# Fitting an antibody to a DUF1573 domain-containing protein

The site on this DUF1573 domain-containing protein posed a mixed chemical problem. Its strands and loops placed small nonpolar side chains beside charged ones and exposed backbone, so a binder had to cover greasy surface while compensating polar groups for the water they lost.

The binder was an antibody Fv, and each design was made from the best one so far, the incumbent. All structures and effects described here came from computational prediction, and none was measured.

Target sequence: MKKLLLLGLILFAGANLAKAQSAEFKFEKEVHDFGKIKEGVVATYDFKFTNVGDEPLIITNVTAPCGCTVPKWTKEPVKKGETGIVTVSYNSAGRPMPFNKNVTITSNTKTPTKVLYIKGEVEPATKPAGK

Starting antibody: VH: QVQLQQSGAELVKPGASVKLSCKASGYDINKYALYWVKQRPGQGLEWIGEIIPVIDYTNFNEKFKSKATLTVDKSSSTAYMQLSSLTSEDSAVYYCTRIGEPEYWGQGTLVTVSA VL: DIQMTQSPASLSVSVGETVTITCRASENIDKILAWYQQKQGKSPQLLVYAADYLVDGVPSRFSGSGSGTQYSLKINSLQSEDFGSYYCQHNLDYPVTFGGGTKLEIK

This is the structural model for those sequences.
Amino acid sequence: MKKLLLLGLILFAGANLAKAQSAEFKFEKEVHDFGKIKEGVVATYDFKFTNVGDEPLIITNVTAPCGCTVPKWTKEPVKKGETGIVTVSYNSAGRPMPFNKNVTITSNTKTPTKVLYIKGEVEPATKPAGK
Amino acid sequence: QVQLQQSGAELVKPGASVKLSCKASGYDINKYALYWVKQRPGQGLEWIGEIIPVIDYTNFNEKFKSKATLTVDKSSSTAYMQLSSLTSEDSAVYYCTRIGEPEYWGQGTLVTVSA
Amino acid sequence: DIQMTQSPASLSVSVGETVTITCRASENIDKILAWYQQKQGKSPQLLVYAADYLVDGVPSRFSGSGSGTQYSLKINSLQSEDFGSYYCQHNLDYPVTFGGGTKLEIK
Repeated sequence: MKKLLLLGLILFAGANLAKAQSAEFKFEKEVHDFGKIKEGVVATYDFKFTNVGDEPLIITNVTAPCGCTVPKWTKEPVKKGETGIVTVSYNSAGRPMPFNKNVTITSNTKTPTKVLYIKGEVEPATKPAGK
Repeated sequence: QVQLQQSGAELVKPGASVKLSCKASGYDINKYALYWVKQRPGQGLEWIGEIIPVIDYTNFNEKFKSKATLTVDKSSSTAYMQLSSLTSEDSAVYYCTRIGEPEYWGQGTLVTVSA
Repeated sequence: DIQMTQSPASLSVSVGETVTITCRASENIDKILAWYQQKQGKSPQLLVYAADYLVDGVPSRFSGSGSGTQYSLKINSLQSEDFGSYYCQHNLDYPVTFGGGTKLEIK
């Protein structure tokens, strides 16, 4: 009786801790291909997400691997069922080559480190035909 | 044809502020980054910062973070740089530039800070 | 910050000579390096980007090379219109920095 009640209490407490509420991302896309872009253009994509968790979703930071890639994001808490945005831009100036870049989202979700990807191919400027 | 047309020379007193303009024509100012560059007489080039209008983003060289403010008026296709609390160290030519190929530079604006 | 060390600071050379200007980055910049020419009283002009891409309309006597931390601009058979100041610039990361410049004077 006492040992069974103690086991039940431990299991109940453990089950309740395992069911702790959290925020959760649902992105429409996690990879965006810009295709071919003209060298010099700033290419921009909005990664839209919905908070499908039970707590307000807070993005604490978004980092990029280089200054060529600039993130901007929803700073306000995103309520359950509402949407937010992570915008990623790529500055193609001086980079006449294929690219594959990521941004890393830090948040209060069950996926505290979430990665989004952009890719494409930068074409050098085409000079006019000869005179 | 792409042009970056900068405002005329400025003669200002120490402690004042000045607002320089850079009018972009021949392209959509929203699609490219603009840099601002300083050159003191007889000296080299210094990057002040950039503005990326499409995402409303600015970034600065730490040396200029409290000195310069960058804005864009998309309706007039004009970028602005305000320089505050001017000293003699701010006397220079200031360029706006659209980086890439083709690359475009404004003609420069001379700022002279004189007591 | 990535620092760009450019050398020499100045050169005095004759027309027809070959000139090499060097630029060293304090860390790897992955060829995200540009070369500019600035003639007196004028805005800088892009000559080379991505270390070795020659801008359309720039004479073929100009060439860029290098990788990692070491980069060069070479001018073969120097012409009288080539005098002026030359700057390297990286744009790998913030802040963007320029080399200190090279003043090229024609004898």

Residues were numbered sequentially along each chain, rather than by an antibody convention. Those labelled heavy-chain or light-chain belonged to the binder.

## Heavy-chain I99L and light-chain A50L

Heavy-chain Ile99, in CDR-H3, rested against target Ala93, and light-chain Ala50, in CDR-L2, lay against target Pro96. Set against the incumbent, the variant with leucine at both positions was predicted to be a far weaker binder.

No reliable bound arrangement emerged, so contacts could not explain the loss, and neither mutation could be blamed alone.

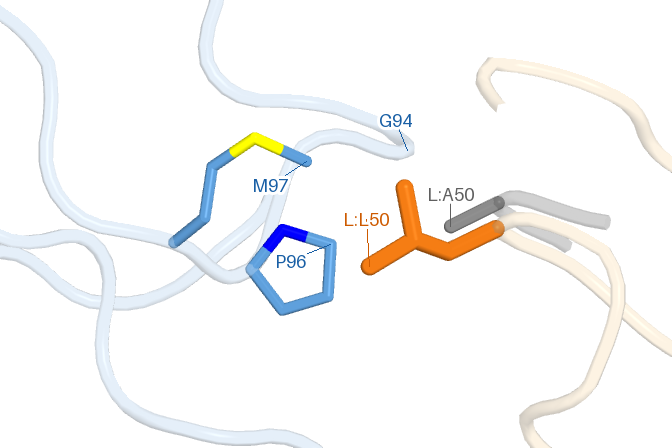
Light-chain A50L near target Gly94, Pro96 and Met97, with the old side chain gray, the new one orange and target residues blue. These views use one predicted model apiece and draw its polar contacts as dashes; the text counts only contacts that most of the models share.

## Heavy-chain Y32W and light-chain Y94S

Heavy-chain Tyr32, in CDR-H1, covered target Gly40 and Val41. Light-chain Tyr94, in CDR-L3, touched target Gly67 and hydrogen-bonded to its backbone. On evaluation, this design was expected to bind about as strongly as the incumbent, which stayed in place.

Tryptophan covered the same residues, while serine made no lasting contact. Target Lys72 exchanged a hydrogen bond with heavy-chain Ile55 for a salt bridge with heavy-chain Asp56, so gains and losses may have cancelled.

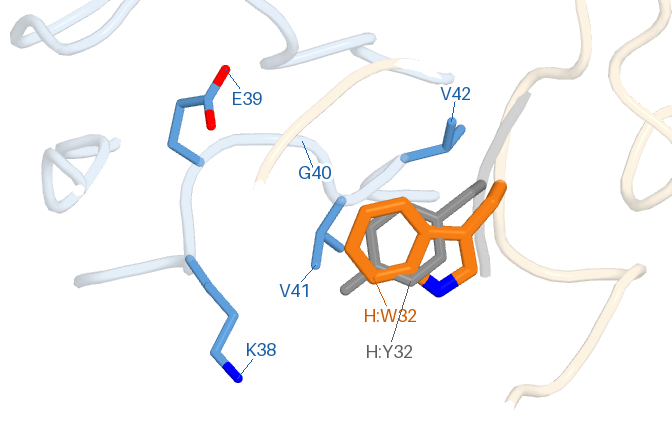
Heavy-chain Y32W near target Glu39, Gly40, Val41 and Val42.

## Heavy-chain G100H

Heavy-chain Gly100, in CDR-H3, only grazed target Glu39, Gly40 and Ala93. The histidine variant's predicted affinity sank below the incumbent's.

Histidine leaned on target Ala93, but two backbone hydrogen bonds disappeared: heavy-chain Lys31 to target Val42, and heavy-chain Glu101 to target Glu39. Glycine's small size or flexibility probably let the surrounding loops sit close.

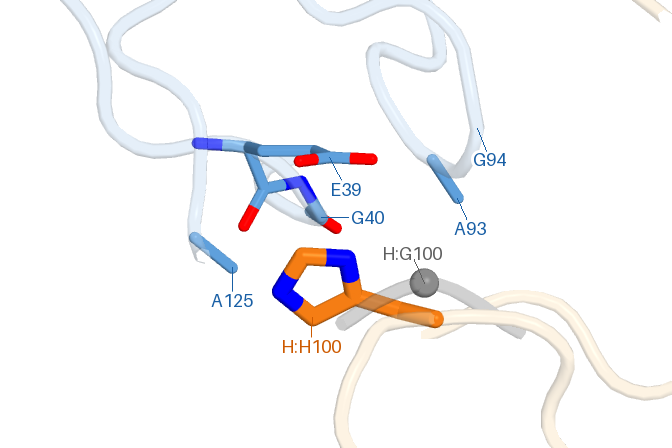
Heavy-chain G100H near target Glu39, Gly40 and Ala93.

## Heavy-chain I52V/I99P

Heavy-chain Ile52, in CDR-H2, touched target Val42, while heavy-chain Ile99 met target Ala93. Compared with the incumbent, this variant was modelled as a roughly equivalent binder and was not kept.

Valine and proline preserved those contacts, suggesting that smaller nonpolar side chains could do much the same job.

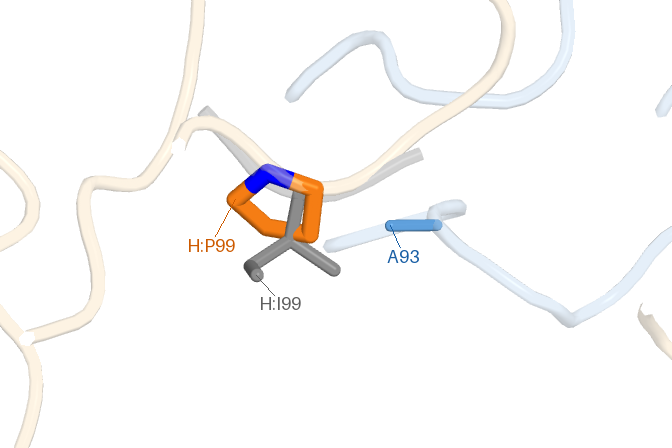
Heavy-chain I99P beside target Ala93.

## Heavy-chain G100K and light-chain Y53D

Heavy-chain Gly100 had little direct contact, whereas light-chain Tyr53, in CDR-L2, lay across target Pro96 and Pro124. This design was computed to bind far more weakly than the incumbent.

The complex was too uncertain to interpret. Crowding at the glycine position and loss of an aromatic face against the prolines were both plausible causes.

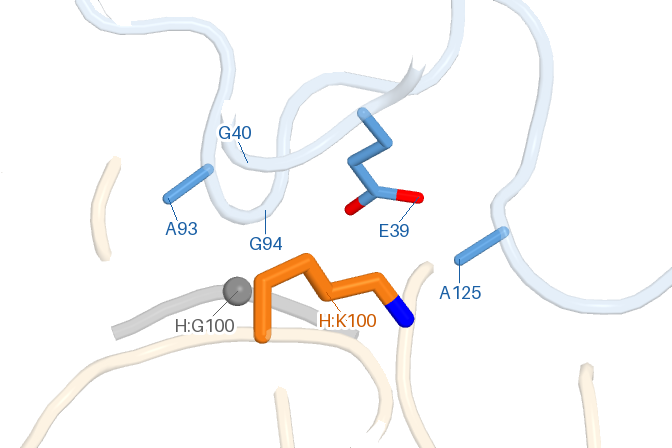
Heavy-chain G100K near target Glu39, Gly40 and Ala93.

## Heavy-chain E101L and light-chain Y53R

Heavy-chain Glu101 touched target Ala125 and made a backbone hydrogen bond to target Glu39, despite their like charges. Light-chain Tyr53 covered the two target prolines. The variant's modelled affinity fell below the incumbent's.

Leucine removed the charge conflict and met target Glu39, Pro124 and Ala125, but arginine found no steady partner, and light-chain Ala50 left target Pro96. Uncovering the prolines may have outweighed any benefit.

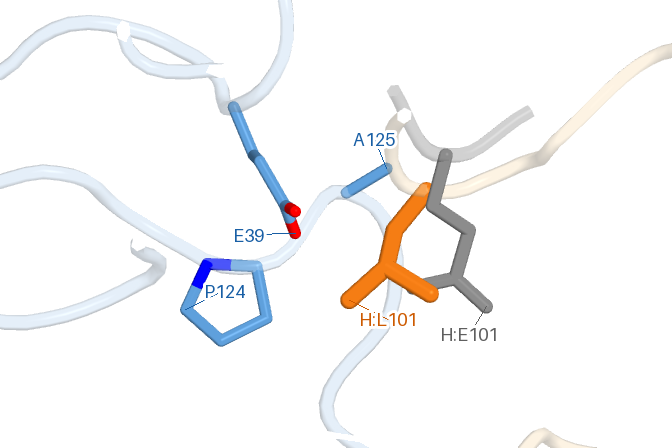
Heavy-chain E101L near target Glu39, Pro124 and Ala125.

## Light-chain Y53R/Y94F

These mutations replaced the tyrosine on target Pro96 and Pro124 and the tyrosine bonded to target Gly67. Against the incumbent, the variant was a weaker binder in the prediction.

Arginine reached only Pro96, and phenylalanine touched Gly67 without a hydrogen bond. Heavy-chain Glu101 also lost its bond to target Glu39. Every replacement of light-chain Tyr53 had accompanied a decline, consistent with favorable stacking of aromatic rings on proline, although none was tested alone.

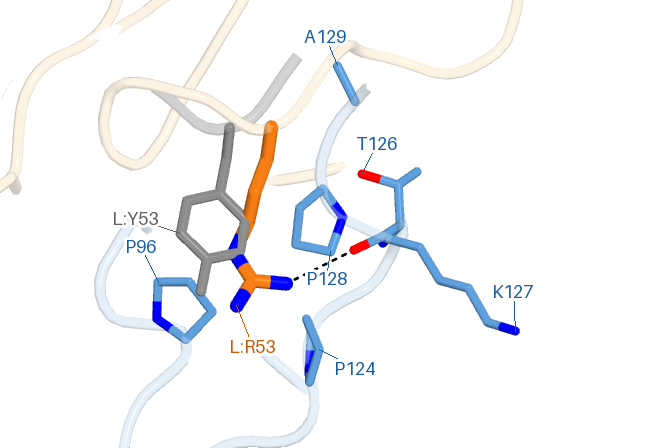
Light-chain Y53R near target Pro96, Pro124 and Thr126.

## Light-chain L92M/Y94W

Light-chain Leu92, in CDR-L3, brushed target Cys66, Gly67 and Arg95, while light-chain Tyr94 bonded to target Gly67. Once evaluated, this design was expected to bind about as well as the incumbent and was set aside.

Methionine remained peripheral, and tryptophan touched Gly67 without bonding to it. The tyrosine's hydrogen bond therefore seemed dispensable.

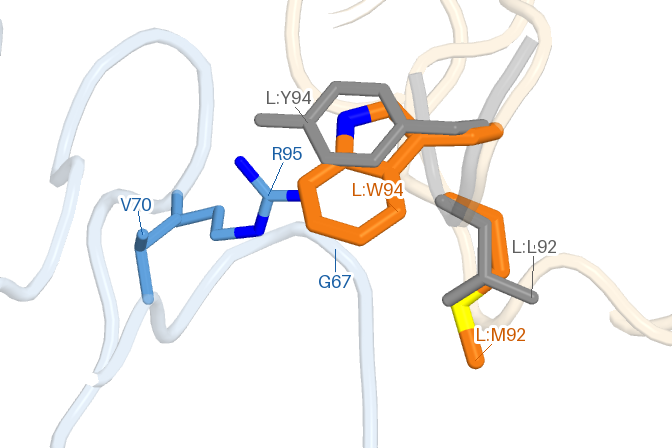
Light-chain L92M/Y94W near target Gly67, Val70 and Arg95.

## Heavy-chain I99P and light-chain L92F

Heavy-chain Ile99 sat against target Ala93, and light-chain Leu92 skimmed the surface around target Arg95. The variant's predicted affinity rose above the incumbent's, and both mutations were carried forward.

Proline kept the Ala93 contact, while light-chain Phe92 gained a backbone hydrogen bond to Arg95. Phenylalanine may have helped position its own backbone, and proline may have stiffened CDR-H3. Proline's earlier neutral showing pointed toward phenylalanine, but that design had also carried a second mutation, leaving the credit uncertain.

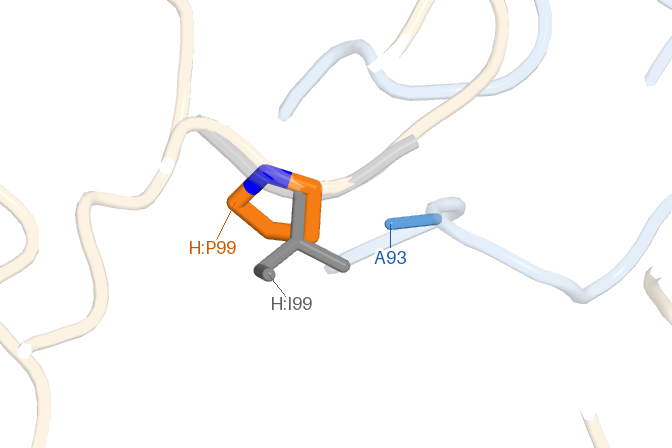
Heavy-chain I99P beside target Ala93.

## Light-chain N91D

Light-chain Asn91, in CDR-L3, hydrogen-bonded through its backbone to target Arg95. Set against the new incumbent, the aspartate variant was predicted to be a weaker binder.

That bond survived, but no salt bridge appeared. Light-chain Phe92 lost its bond to Arg95, and light-chain Ile32 lost contact with target Met97. The added charge probably unsettled the local fit: an acid placed near arginine need not pair with it.

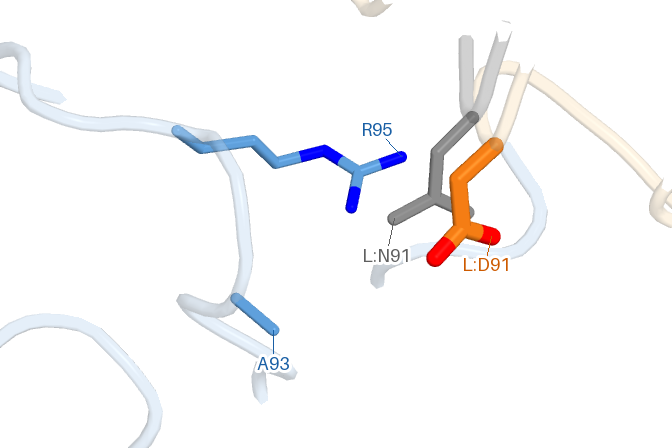
Light-chain N91D near target Ala93 and Arg95.

## Light-chain I32F

In the incumbent, light-chain Ile32 of CDR-L1 rested on target Arg95 and Met97. The phenylalanine design was computed to bind more strongly and became the incumbent.

Its partners were unchanged, so the gain from this single mutation probably reflected a better fit. A broad, flat ring can lie along arginine and pack favorably against methionine.

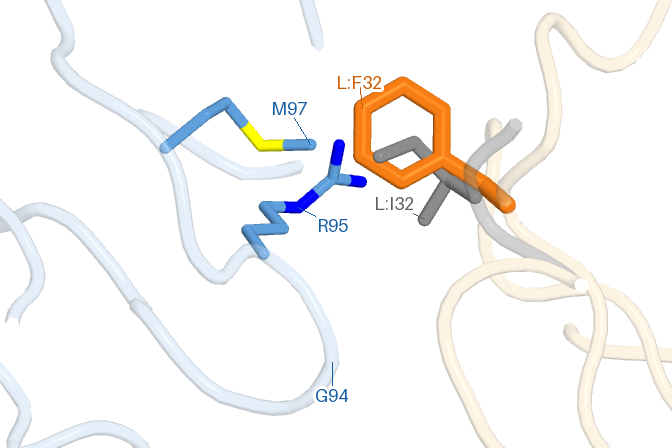
Light-chain I32F near target Gly94, Arg95 and Met97.

## Heavy-chain I52L and light-chain Y94R

Heavy-chain Ile52 met target Val42, and light-chain Tyr94 now simply rested on target Gly67. The variant's modelled affinity climbed above the incumbent's, and both mutations were kept.

Leucine stayed on Val42, while arginine scarcely reached target Gly67 and Asn91. New hydrogen bonds joined heavy-chain Tyr35 to target Asn91 and light-chain Tyr53 to the backbone of target Pro96. The benefit may thus have come from the interface settling differently, with neither mutation separately accountable.

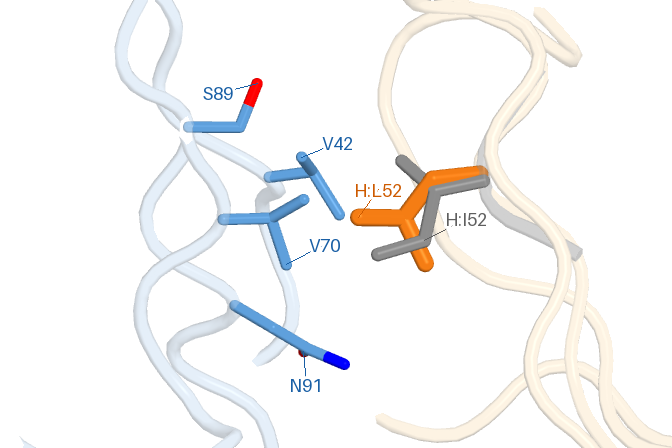
Heavy-chain I52L near target Val42, Val70, Ser89 and Asn91.

## Heavy-chain E50K and light-chain F32E

Heavy-chain Glu50, in CDR-H2, lightly touched target Asn91, and light-chain Phe32 covered target Arg95 and Met97. Beside the incumbent, this variant was modelled as a weaker binder.

Lysine made only glancing contacts. The new glutamate formed a salt bridge with Arg95 but gave up Met97, and hydrogen bonds from heavy-chain Ile55 and light-chain Tyr53 and Phe92 vanished. The charge pair apparently could not repay those losses.

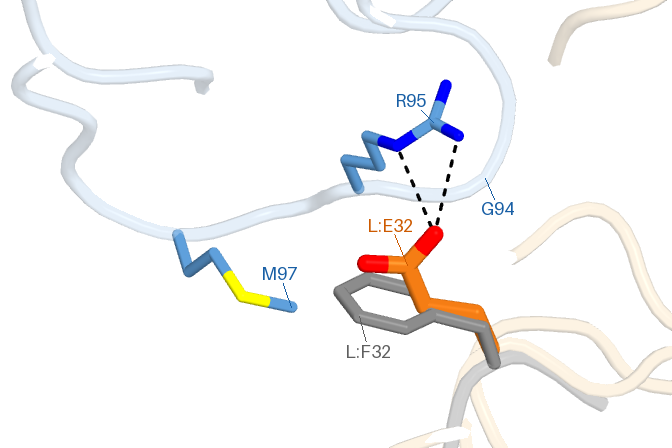
Light-chain F32E near target Gly94, Arg95 and Met97.

## Heavy-chain K31R/L52Y

Heavy-chain Lys31, in CDR-H1, bonded backbone to backbone with target Val42, which heavy-chain Leu52 also touched. This design was predicted to bind about as strongly as the incumbent and was not adopted.

Arginine preserved the backbone bond. Tyrosine kept Val42, reached target Val70 and hydrogen-bonded to target Asn91. These additions brought no evident advantage, perhaps because burying a hydroxyl also carries a cost.

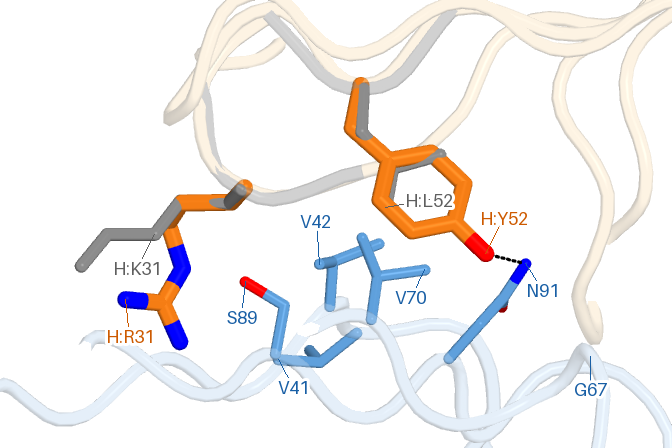
Heavy-chain K31R/L52Y near target Val42, Val70 and Asn91.

## Heavy-chain K31Y and light-chain A50L

Heavy-chain Lys31 held the backbone of target Val42, and light-chain Ala50 sat against target Pro96. The variant's computed affinity dropped below the incumbent's.

Tyrosine kept the backbone bond, and leucine touched both Pro96 and target Met97. However, heavy-chain Tyr35 lost its bond to target Asn91, and heavy-chain Glu101 left target Ala125. Both designs containing light-chain A50L had declined, suggesting that bulk there disturbed the fit, though it was never isolated.

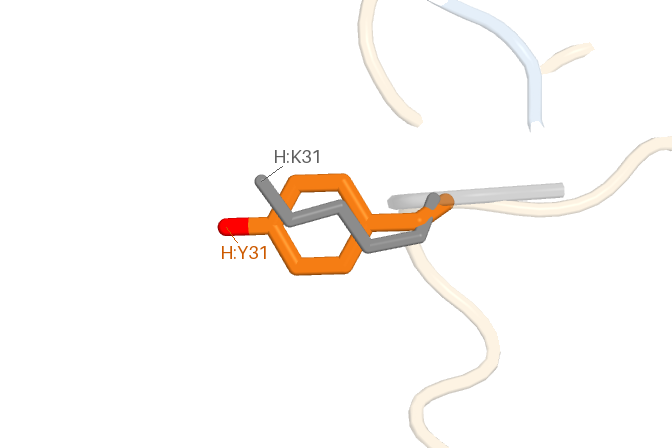
Heavy-chain K31Y, with no target residue close enough to be drawn.

## The resulting antibody and the target's preferences

The best design carried heavy-chain I52L/I99P and light-chain I32F/L92F/Y94R. It was predicted to bind far more strongly than the starting antibody, with a confidently modelled interface.

Final antibody: VH: QVQLQQSGAELVKPGASVKLSCKASGYDINKYALYWVKQRPGQGLEWIGEILPVIDYTNFNEKFKSKATLTVDKSSSTAYMQLSSLTSEDSAVYYCTRPGEPEYWGQGTLVTVSA VL: DIQMTQSPASLSVSVGETVTITCRASENIDKFLAWYQQKQGKSPQLLVYAADYLVDGVPSRFSGSGSGTQYSLKINSLQSEDFGSYYCQHNFDRPVTFGGGTKLEIK

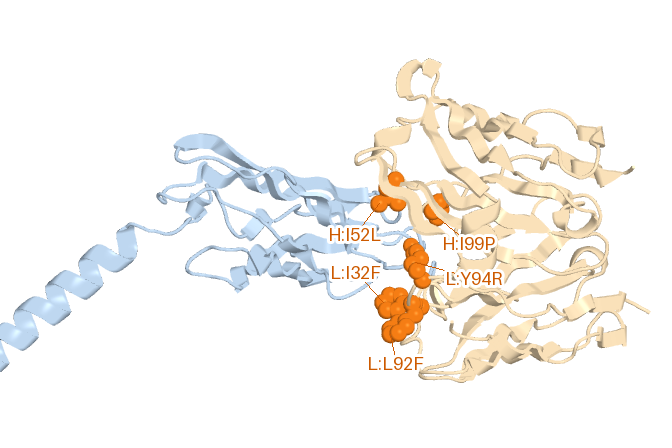
The whole final complex, with the target pale blue, the binder pale orange and side chains that differ from the start as orange spheres.

On the light chain, the predictions favored aromatic cover for the target's loops: Phe32 on target Arg95 and Met97, and Tyr53 on target Pro96 and Pro124, alongside the untested framework Tyr49. They also favored a small light-chain Ala50, with neutral Asn91 and Phe92 offering their backbones to target Arg95. Light-chain position 94 tolerated varied side chains.

On the heavy chain, the predictions favored keeping Gly100 and the backbone bonds from positions 31 and 101 to target Val42 and Glu39. The preferred packing placed an aromatic at heavy-chain position 32 over target Gly40 and Val41, heavy-chain Leu52 on target Val42, and compact heavy-chain Pro99 on target Ala93. Heavy-chain Ile55 and Tyr57, never varied, covered target Val70.

The predictions argued against bulk at heavy-chain position 100 and an acid at light-chain position 91. Less directly, through paired mutations, they discouraged bulk at light-chain position 50 and charges in place of the rings at light-chain positions 32 and 53.